# Shaping a nanobody against an actinomycete anti-sigma factor

The target, an anti-sigma factor from Actinomycetes: MRIDQCRDVVELATAYLEDALPPEEARAVEAHLAGCPGCTTYVDQMRRTVRELGSLEDDPLPAEVRTALLEALRDRRRTT

The starting nanobody: QVQLVESGGGLVQAGGSLRLSCAASGRTSSIKVMGWFRQAPGKEREFVAAIRWSHGATYYADSVKGRFTISRDNAKNTVYLQMNSLKPEDTAVYYCAAQDLAGTVGAAGYYDYWGQGTQVTVSS

Structure prediction before any mutation:
């Protein structure tokens, strides 16, 4: 599988961060990130936001909440 | 919280073998990647090996490929680093680390949890 467009990374970022992608897709995302600072910044911002919200609580965010948060961040990016 | 505990370090002669273990405890269902880093005296910490939890894909630094093998036991939330054909330059403190959100496996900054380290010394 090849990932040639930044839009493809936006669609796959949540599954990538959750380690839910098949290995060949995960490698394709990583290869694109290595060559694309904009996508790397985007994914790092998603990661940082989830970590910052989790740090406001004594426990890590439940998996379902974390996935919903990541998807909300993806949707906000699409509309701005 | 996730706690990581390394074991299996020690002194070994060049050409010998050691097997490191890293046991994870706590909220381990969130772990996405487990890996090993090492730091020799006066050097920066460097990536050694990692394994992605969901599919078991493995990654190695070029300096250890063919000599080291990372593996896992999902039932025990444990990863292993089998180190063969050890060289004096492998002497370092070895750290187990885990990513709670998956990222580049070779970048220390993407690892959320770290063990205390275990010393490996390879004599010539």
């Amino acid at each position: 599988m090849r990932i040639d467009q930044c839009r493809d990374v936006v669609e796959l970022a949540t599954a990538y961060l959750e380690d839910a992608l098949p290995p060949e897709e995960a490698r394709a995302v990583e290869a694109h990130l290595a060559g694309c600072p904009g996508c790397t910044t985007y994914v790092d911002q998603m990661r940082r936001t989830v970590r910052e919200l989790g740090s406001l609580e004594d426990d890590p965010l439940p998996a379902e909440v974390r996935t919903a948060l990541l998807e909300a961040l993806r949707d906000r990016r699409r509309t701005t | 919280q996730v706690q990581l505990v390394e074991s299996g370090g020690g002194l070994v002669q060049a050409g010998g073998s050691l097997r490191l273990s890293c046991a994870a405890s706590g909220r381990t269902s969130s772990i996405k990647v487990m890996g090993w880093f090492r730091q020799a005296p006066g050097k920066e910490r460097e990536f050694v090996a990692a394994i992605r939890w969901s599919h078991g894909a493995t990654y190695y630094a070029d300096s250890v490929k063919g000599r080291f093998t990372i593996s896992r036991d999902n039932a025990k939330n444990t990863v292993y680093l089998q180190m063969n054909s050890l060289k004096p330059e492998d002497t370092a403190v070895y750290y187990c680390a885990a990513q709670d959100l998956a990222g580049t496996v070779g970048a220390a900054g993407y690892y959320d949890y770290w063990g205390q380290g275990t010393q490996v010394t390879v004599s010539s």

The site is largely helical. On the target, acidic Glu18, Asp19 and Glu30 lie among residues such as Tyr16, Leu17 and Val50, while Arg47, Arg51 and Arg66 supply positive charge. The nanobody engages it with all three binding loops, CDR1 to CDR3.

All structures and binding effects here are computed, so however believable, they remain unmeasured predictions. Both chains are numbered sequentially, without an antibody numbering scheme. Substituted residues always belong to the nanobody, and their contact partners to the target. Each mutant is built from and compared with the reference, the best design so far.

## 1. Ser30 to Ala, Asp100 to Glu, Ala102 to Ile

Ser30 grazes Arg66, and Asp100 forms a salt bridge with it. Ala102 nestles against Leu17 and Asp19, hydrogen-bonding through its backbone to Leu17 and Arg47. The modelled interface deteriorates, and no reliable pose emerges. Branched isoleucine may crowd a close backbone approach, though its effect is not isolated.

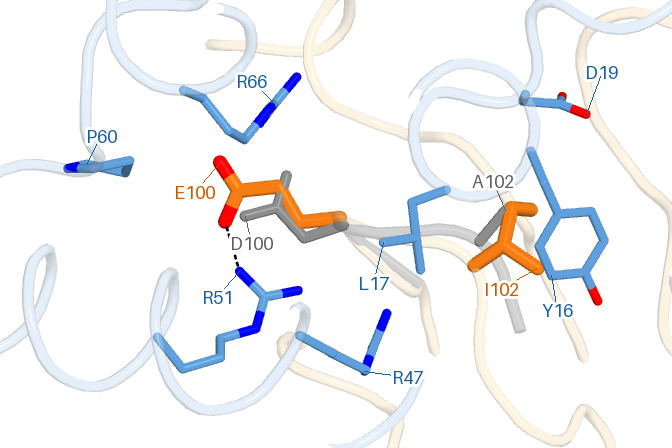
Ala102 to Ile and Asp100 to Glu near Leu17, Asp19 and Arg66, with old side chains gray, new ones orange and target residues blue. The close-ups each come from a single predicted structure, whose polar contacts are dashed; the description keeps to bonds found in a majority of the models.

## 2. Asp100 to Glu, Leu101 to Asn

Beside the Asp100 salt bridge, Leu101 lies against Leu17, Arg47, Val50 and Arg66. Again the modelled interface deteriorates, leaving the pose uncertain. Polar asparagine probably suits this greasy patch poorly, but Glu100, shared with mutant 1, could also be responsible.

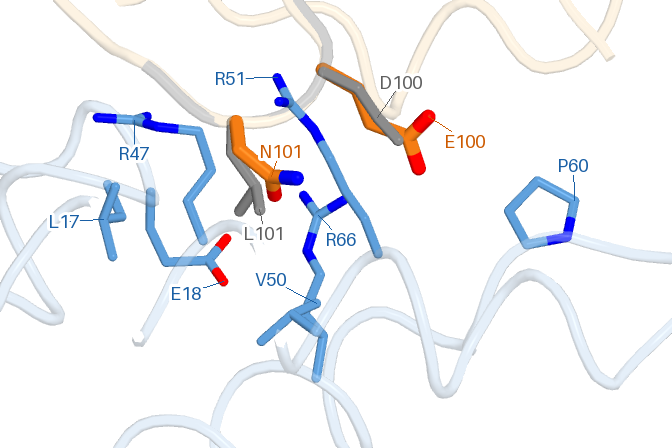
Leu101 to Asn and Asp100 to Glu, overlaid on the reference pose near Leu17, Val50 and Arg66.

## 3. Lys32 to Arg, Gly103 to Phe

Lys32 in CDR1 pairs with Glu18 and touches Asp19, while Gly103 in CDR3 only skims Tyr16, Glu30 and Arg47. The modelled interface improves, and this mutant becomes the reference.

Arg32 keeps the salt bridge and adds a hydrogen bond to the Glu18 backbone, although it too sits near positively charged Arg66. Phe103 settles against Tyr16, Thr40, Val43, Asp44 and Arg47, apparently filling space that glycine leaves empty. Either substitution, or both, could account for the gain.

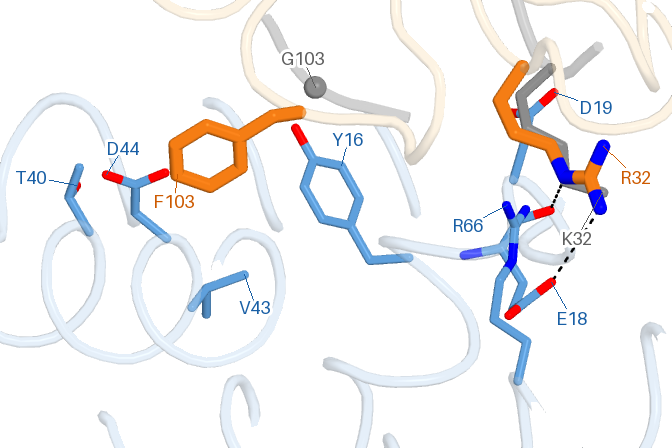
Gly103 to Phe and Lys32 to Arg near Tyr16, Glu18, Val43 and Asp44.

## 4. Arg27 to His, Arg32 to Asn, Ala102 to Ile

The nanobody's Arg27 forms a salt bridge with Asp59, Arg32 forms one with Glu18, and Ala102 adjoins Leu17. With these changed, the modelled interface deteriorates and the placement is unresolved. Lost charge pairing is a likely cause, as is crowding by Ile102.

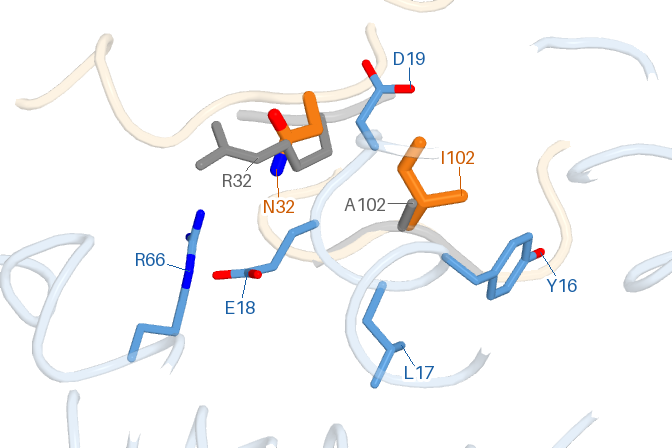
Arg32 to Asn and Ala102 to Ile near Leu17, Glu18 and Asp19.

## 5. Arg52 to Phe, His55 to Thr

In CDR2, Arg52 bridges Asp19 and Glu30 and hydrogen-bonds to Tyr16, while His55 rests on Pro22 and Pro23. The modelled interface deteriorates sharply. Without a dependable pose, the loss cannot be assigned to either substitution.

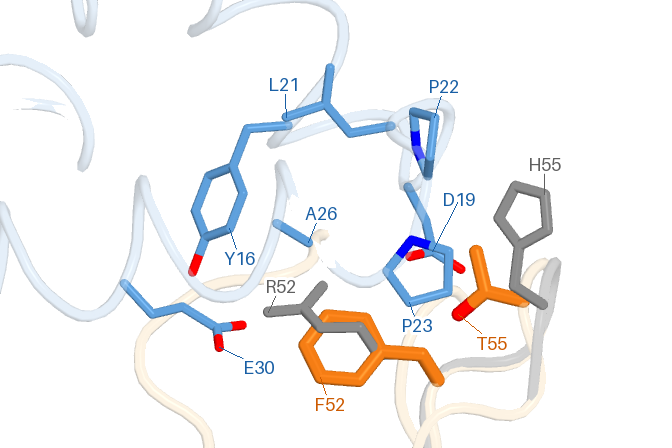
His55 to Thr and Arg52 to Phe, overlaid on the reference pose near Asp19, Pro23 and Glu30.

## 6. Ser30 to Thr, Ala102 to Gly, Phe103 to Leu

Ser30 is marginal, Ala102 contacts Leu17 and Asp19, and Phe103 covers the patch around Val43. Here the modelled interface deteriorates severely, with no trustworthy pose. Glycine may loosen the loop, and leucine may cover less surface than the ring.

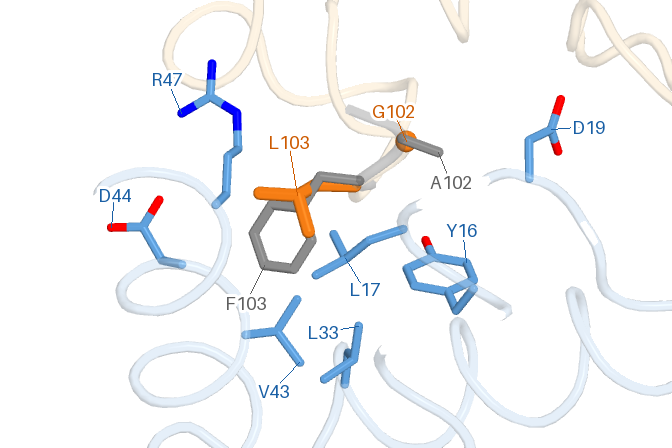
Phe103 to Leu and Ala102 to Gly near Tyr16, Leu17 and Val43.

## 7. Phe103 to Ser, Asp112 to Gln

Phe103 spans from Tyr16 to Arg47, and Asp112 pairs with Arg47 and Arg51. The modelled interface deteriorates and the docking becomes ambiguous. Removing a hydrophobic ring and removing a complementary charge could each contribute.

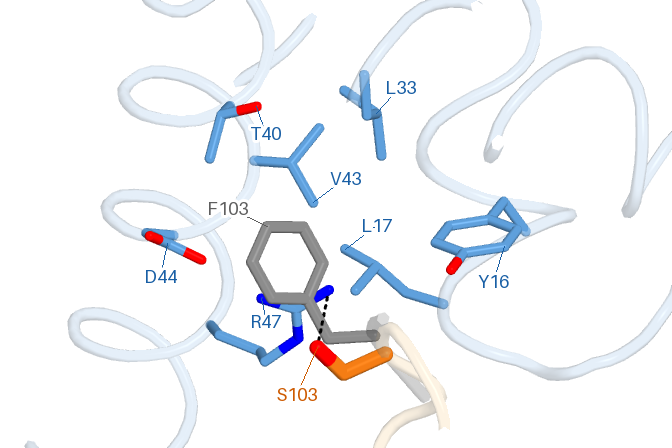
Phe103 to Ser near Tyr16, Thr40, Val43 and Arg47.

## 8. Arg52 to Phe, Tyr59 to Ile, Thr104 to Leu

Arg52 pairs with Asp19 and Glu30. Tyr59 touches the target's Arg27 and hydrogen-bonds to Glu30, and Thr104 bonds to Tyr16 through its backbone. This combination improves the modelled interface and is carried forward.

Phe52 lies against Tyr16, Asp19, Ala26 and Glu30, and Ile59 preserves the packing of Tyr59. Leu104 reaches Leu33, as does Phe103, which leaves Tyr16. Glu30 now bonds to the backbone of Leu104 and Val105. Nonpolar packing and backbone bonds seem to compensate for the lost salt bridges. Phe52 also appears in mutant 5, so its surroundings probably matter.

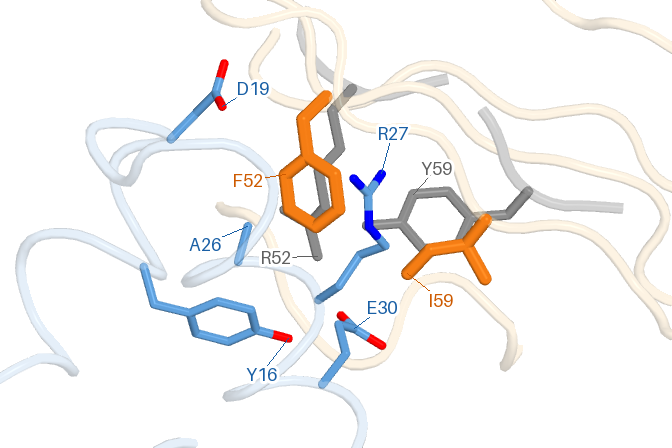
Arg52 to Phe and Tyr59 to Ile near target Tyr16, Ala26, Arg27 and Glu30.

## 9. Arg32 to Ala

Arg32 engages both the side chain and the backbone of Glu18 and touches Asp19. On its replacement, the modelled interface deteriorates steeply and no clear pose remains. This single substitution suggests that reaching Glu18 outweighs any repulsion from Arg66.

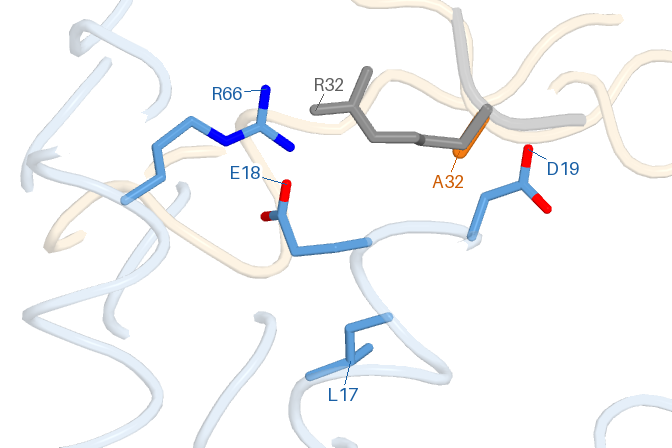
Arg32 to Ala, overlaid on the reference pose near Glu18, Asp19 and Arg66.

## 10. Arg32 to Trp, Ala57 to Trp, Thr58 to Trp

Arg32 holds Glu18, Ala57 touches Pro23, and the Thr58 backbone bonds to the target's Arg27. The modelled interface deteriorates greatly, giving no credible arrangement. Losing Arg32 may suffice, judging from mutant 9, though the bulky rings could also clash.

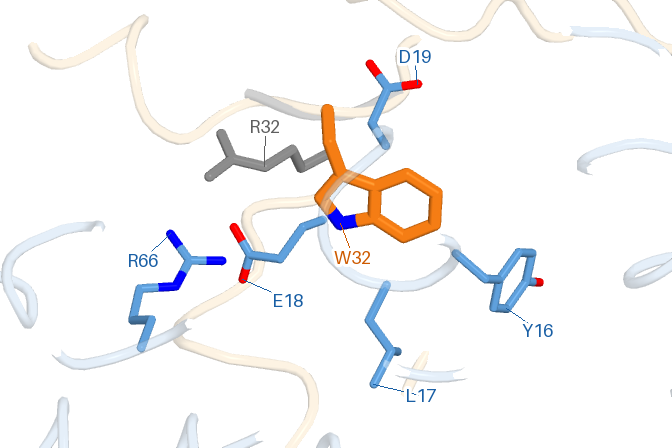
Arg32 to Trp, overlaid on the reference pose near Glu18, Asp19 and Arg66.

## 11. Phe52 to Leu

Phe52 sits among Tyr16, Asp19, Ala26 and Glu30. With leucine there, the modelled interface deteriorates. Leu52 merely brushes Asp19 and Ala26, and Ile59 loses touch with the target's Arg27. Hydrophobicity alone seems insufficient without the ring's reach.

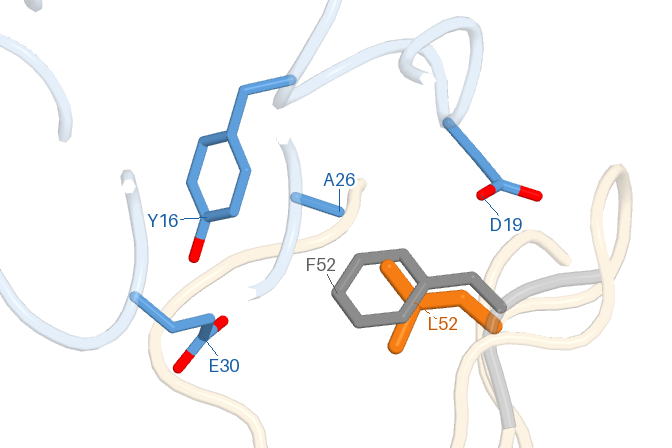
Phe52 to Leu near Tyr16, Asp19, Ala26 and Glu30.

## 12. Ser54 to Trp

Ser54 hydrogen-bonds to Asp19 through both its hydroxyl and its backbone. The modelled interface improves, making this the new reference.

Trp54 retains the backbone bond and lays its ring against Asp19. Neighboring His55 gains hydrogen bonds to Asp19, while Phe103 loses contact with Leu17. The hydroxyl appears dispensable, probably because the loop still satisfies Asp19 while the ring adds surface.

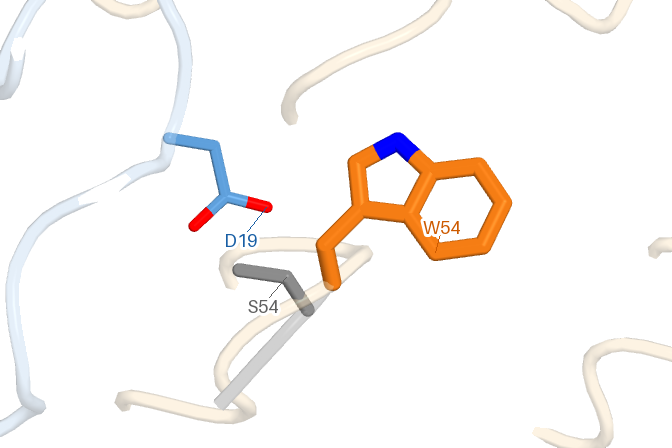
Ser54 to Trp beside Asp19.

## 13. Arg32 to Ala, Val105 to Pro

Arg32 pairs with Glu18, and Val105 touches Glu30 and bonds to it through the backbone. A large deterioration of the modelled interface follows, with no settled pose. Ala32 could explain this alone, but proline also lacks a backbone NH to offer Glu30.

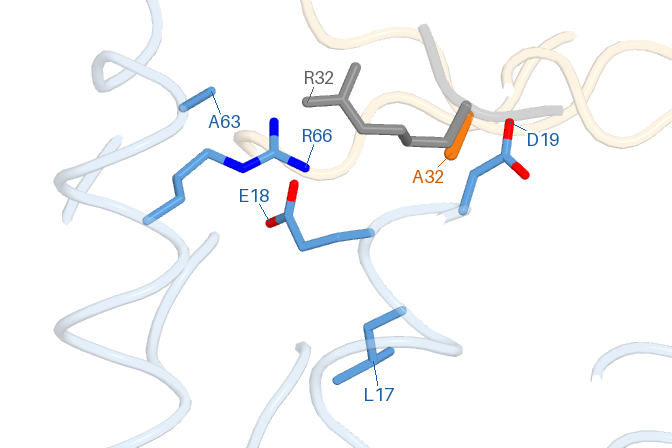
Arg32 to Ala, overlaid on the reference pose near Glu18, Asp19 and Arg66.

## 14. His55 to Thr, Ala108 to Glu

His55 bonds to Asp19 and touches Ala20 and Leu21, whereas Ala108 has no lasting contact. The modelled interface is essentially unchanged, so the reference stays. Thr55 still bonds to Asp19 and touches Ala20, and Glu108 remains unengaged, which probably explains the tolerance.

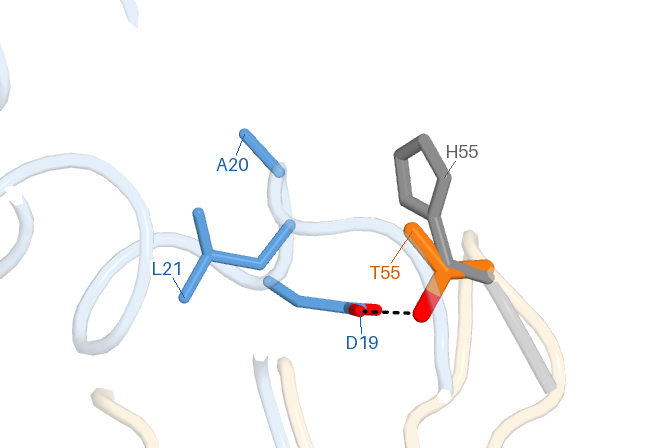
His55 to Thr near Asp19, Ala20 and Leu21.

## 15. Arg27 to Ser, Ala102 to Gly

The nanobody's Arg27 pairs with Asp59, bonds to the Asp58 backbone and touches Pro60. Ala102 rests on Leu17. The modelled interface deteriorates drastically, and the pose is indeterminate. Serine lacks arginine's charge and length, but Gly102, also present in mutant 6, is equally suspect.

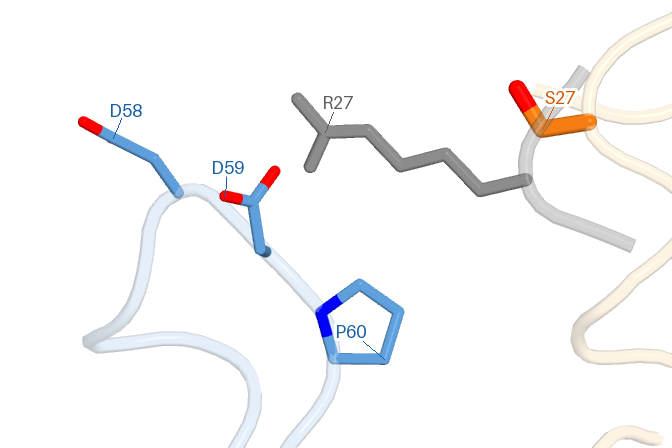
Nanobody Arg27 to Ser near Asp58, Asp59 and Pro60.

## 16. Ala57 to Thr, Ile59 to Val, Leu104 to Phe

Ala57 meets Pro23, Ile59 lies on the target's Arg27 and Glu30, and Leu104 touches Leu33. Together the substitutions make the modelled interface deteriorate sharply. No convincing pose shows why, though these spots may be sensitive to size.

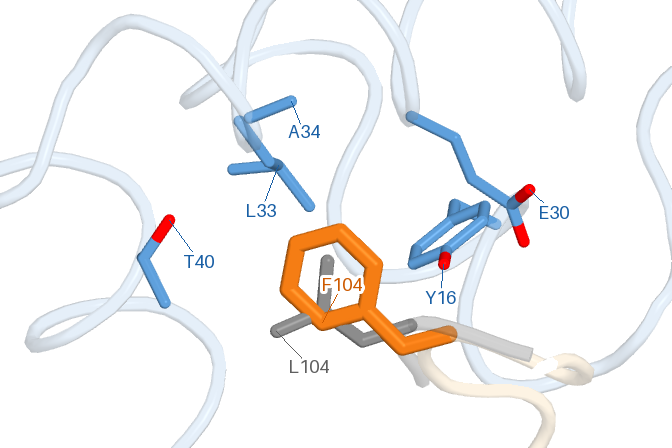
Leu104 to Phe near Tyr16, Glu30 and Leu33.

## 17. Phe103 to Tyr

Phe103 contacts Leu33, Thr40, Val43, Asp44 and Arg47. When a hydroxyl is added, the modelled interface deteriorates. Tyr103 hydrogen-bonds to the Thr40 backbone but no longer packs against Leu33 or Thr40. The new bond apparently fails to repay the lost packing.

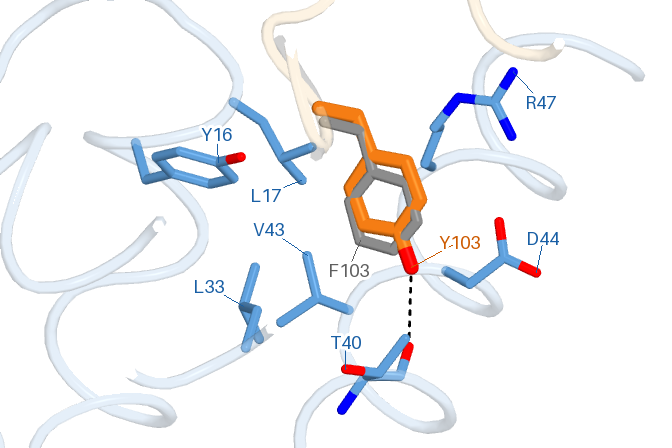
Phe103 to Tyr near Leu33, Thr40 and Val43.

## 18. Leu101 to Tyr, Val105 to His

Leu101 occupies the patch by Leu17 and Val50, and Val105 lies on Glu30. The modelled interface deteriorates badly, and no pose can be trusted. Either larger, more polar side chain may fit poorly.

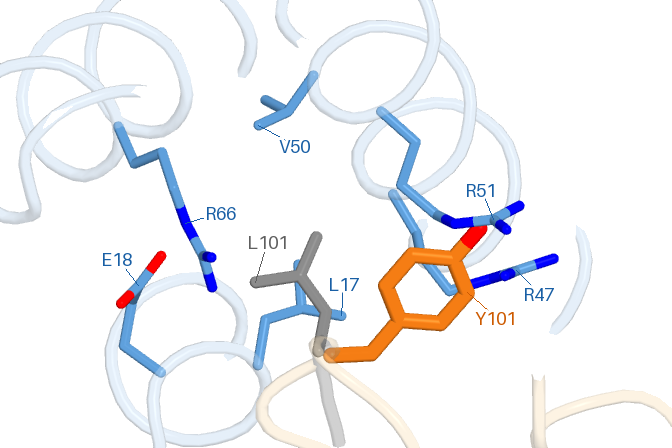
Leu101 to Tyr, overlaid on the reference pose near Leu17, Val50 and Arg66.

## 19. His55 to Thr

His55 bonds to Asp19 and rests against Ala20 and Leu21. The modelled interface holds about level, and histidine is retained. Thr55 bonds to Asp19 and the Leu21 backbone, apparently an even trade. Since Thr55 is tolerated here and Phe52 in mutant 8, the contacts leave mutant 5 unexplained.

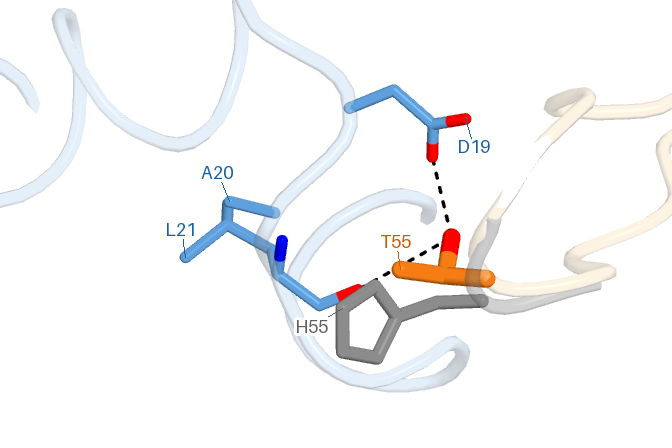
His55 to Thr beside Asp19, Ala20 and Leu21.

## What the target wants

The best design is mutant 12, which carries Arg32, Phe52, Trp54, Ile59, Phe103 and Leu104. Its modelled interface is greatly improved over the start, although the prediction is only moderately confident.

Its sequence: QVQLVESGGGLVQAGGSLRLSCAASGRTSSIRVMGWFRQAPGKEREFVAAIFWWHGATIYADSVKGRFTISRDNAKNTVYLQMNSLKPEDTAVYYCAAQDLAFLVGAAGYYDYWGQGTQVTVSS

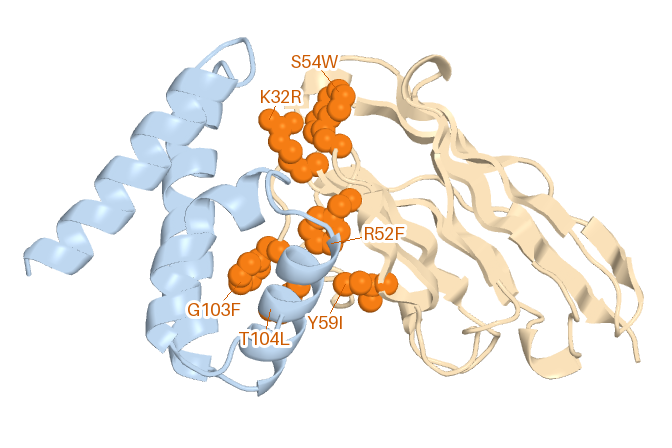
The final complex, with the target pale blue, the nanobody pale orange and side chains differing from the start as orange spheres.

The predictions favor a long, positive side chain at nanobody position 32, facing the target's Glu18. They favor aromatic rings at 52, beside Tyr16 and Ala26, and at 54, over Asp19. At 103 they favor phenylalanine, filling the patch around Leu33, Thr40 and Val43. Position 55 accepts histidine or threonine in the final setting.

Evidence from combined substitutions is less direct. It supports keeping the nanobody's Arg27 opposite Asp59, Asp100 near Arg66 and Asp112 opposite Arg51, along with aliphatic side chains at 59, 101 and 104 and a small alanine at 102. Backbone hydrogen bonds to the target's Leu17, Asp19 and Glu30 also look worth preserving.

The clearest things to avoid are stripping position 32 of its long, charged side chain, shrinking the ring at 52 to leucine, and adding a hydroxyl at 103. In these predictions, an extra hydrogen bond does not make up for a poorer fit.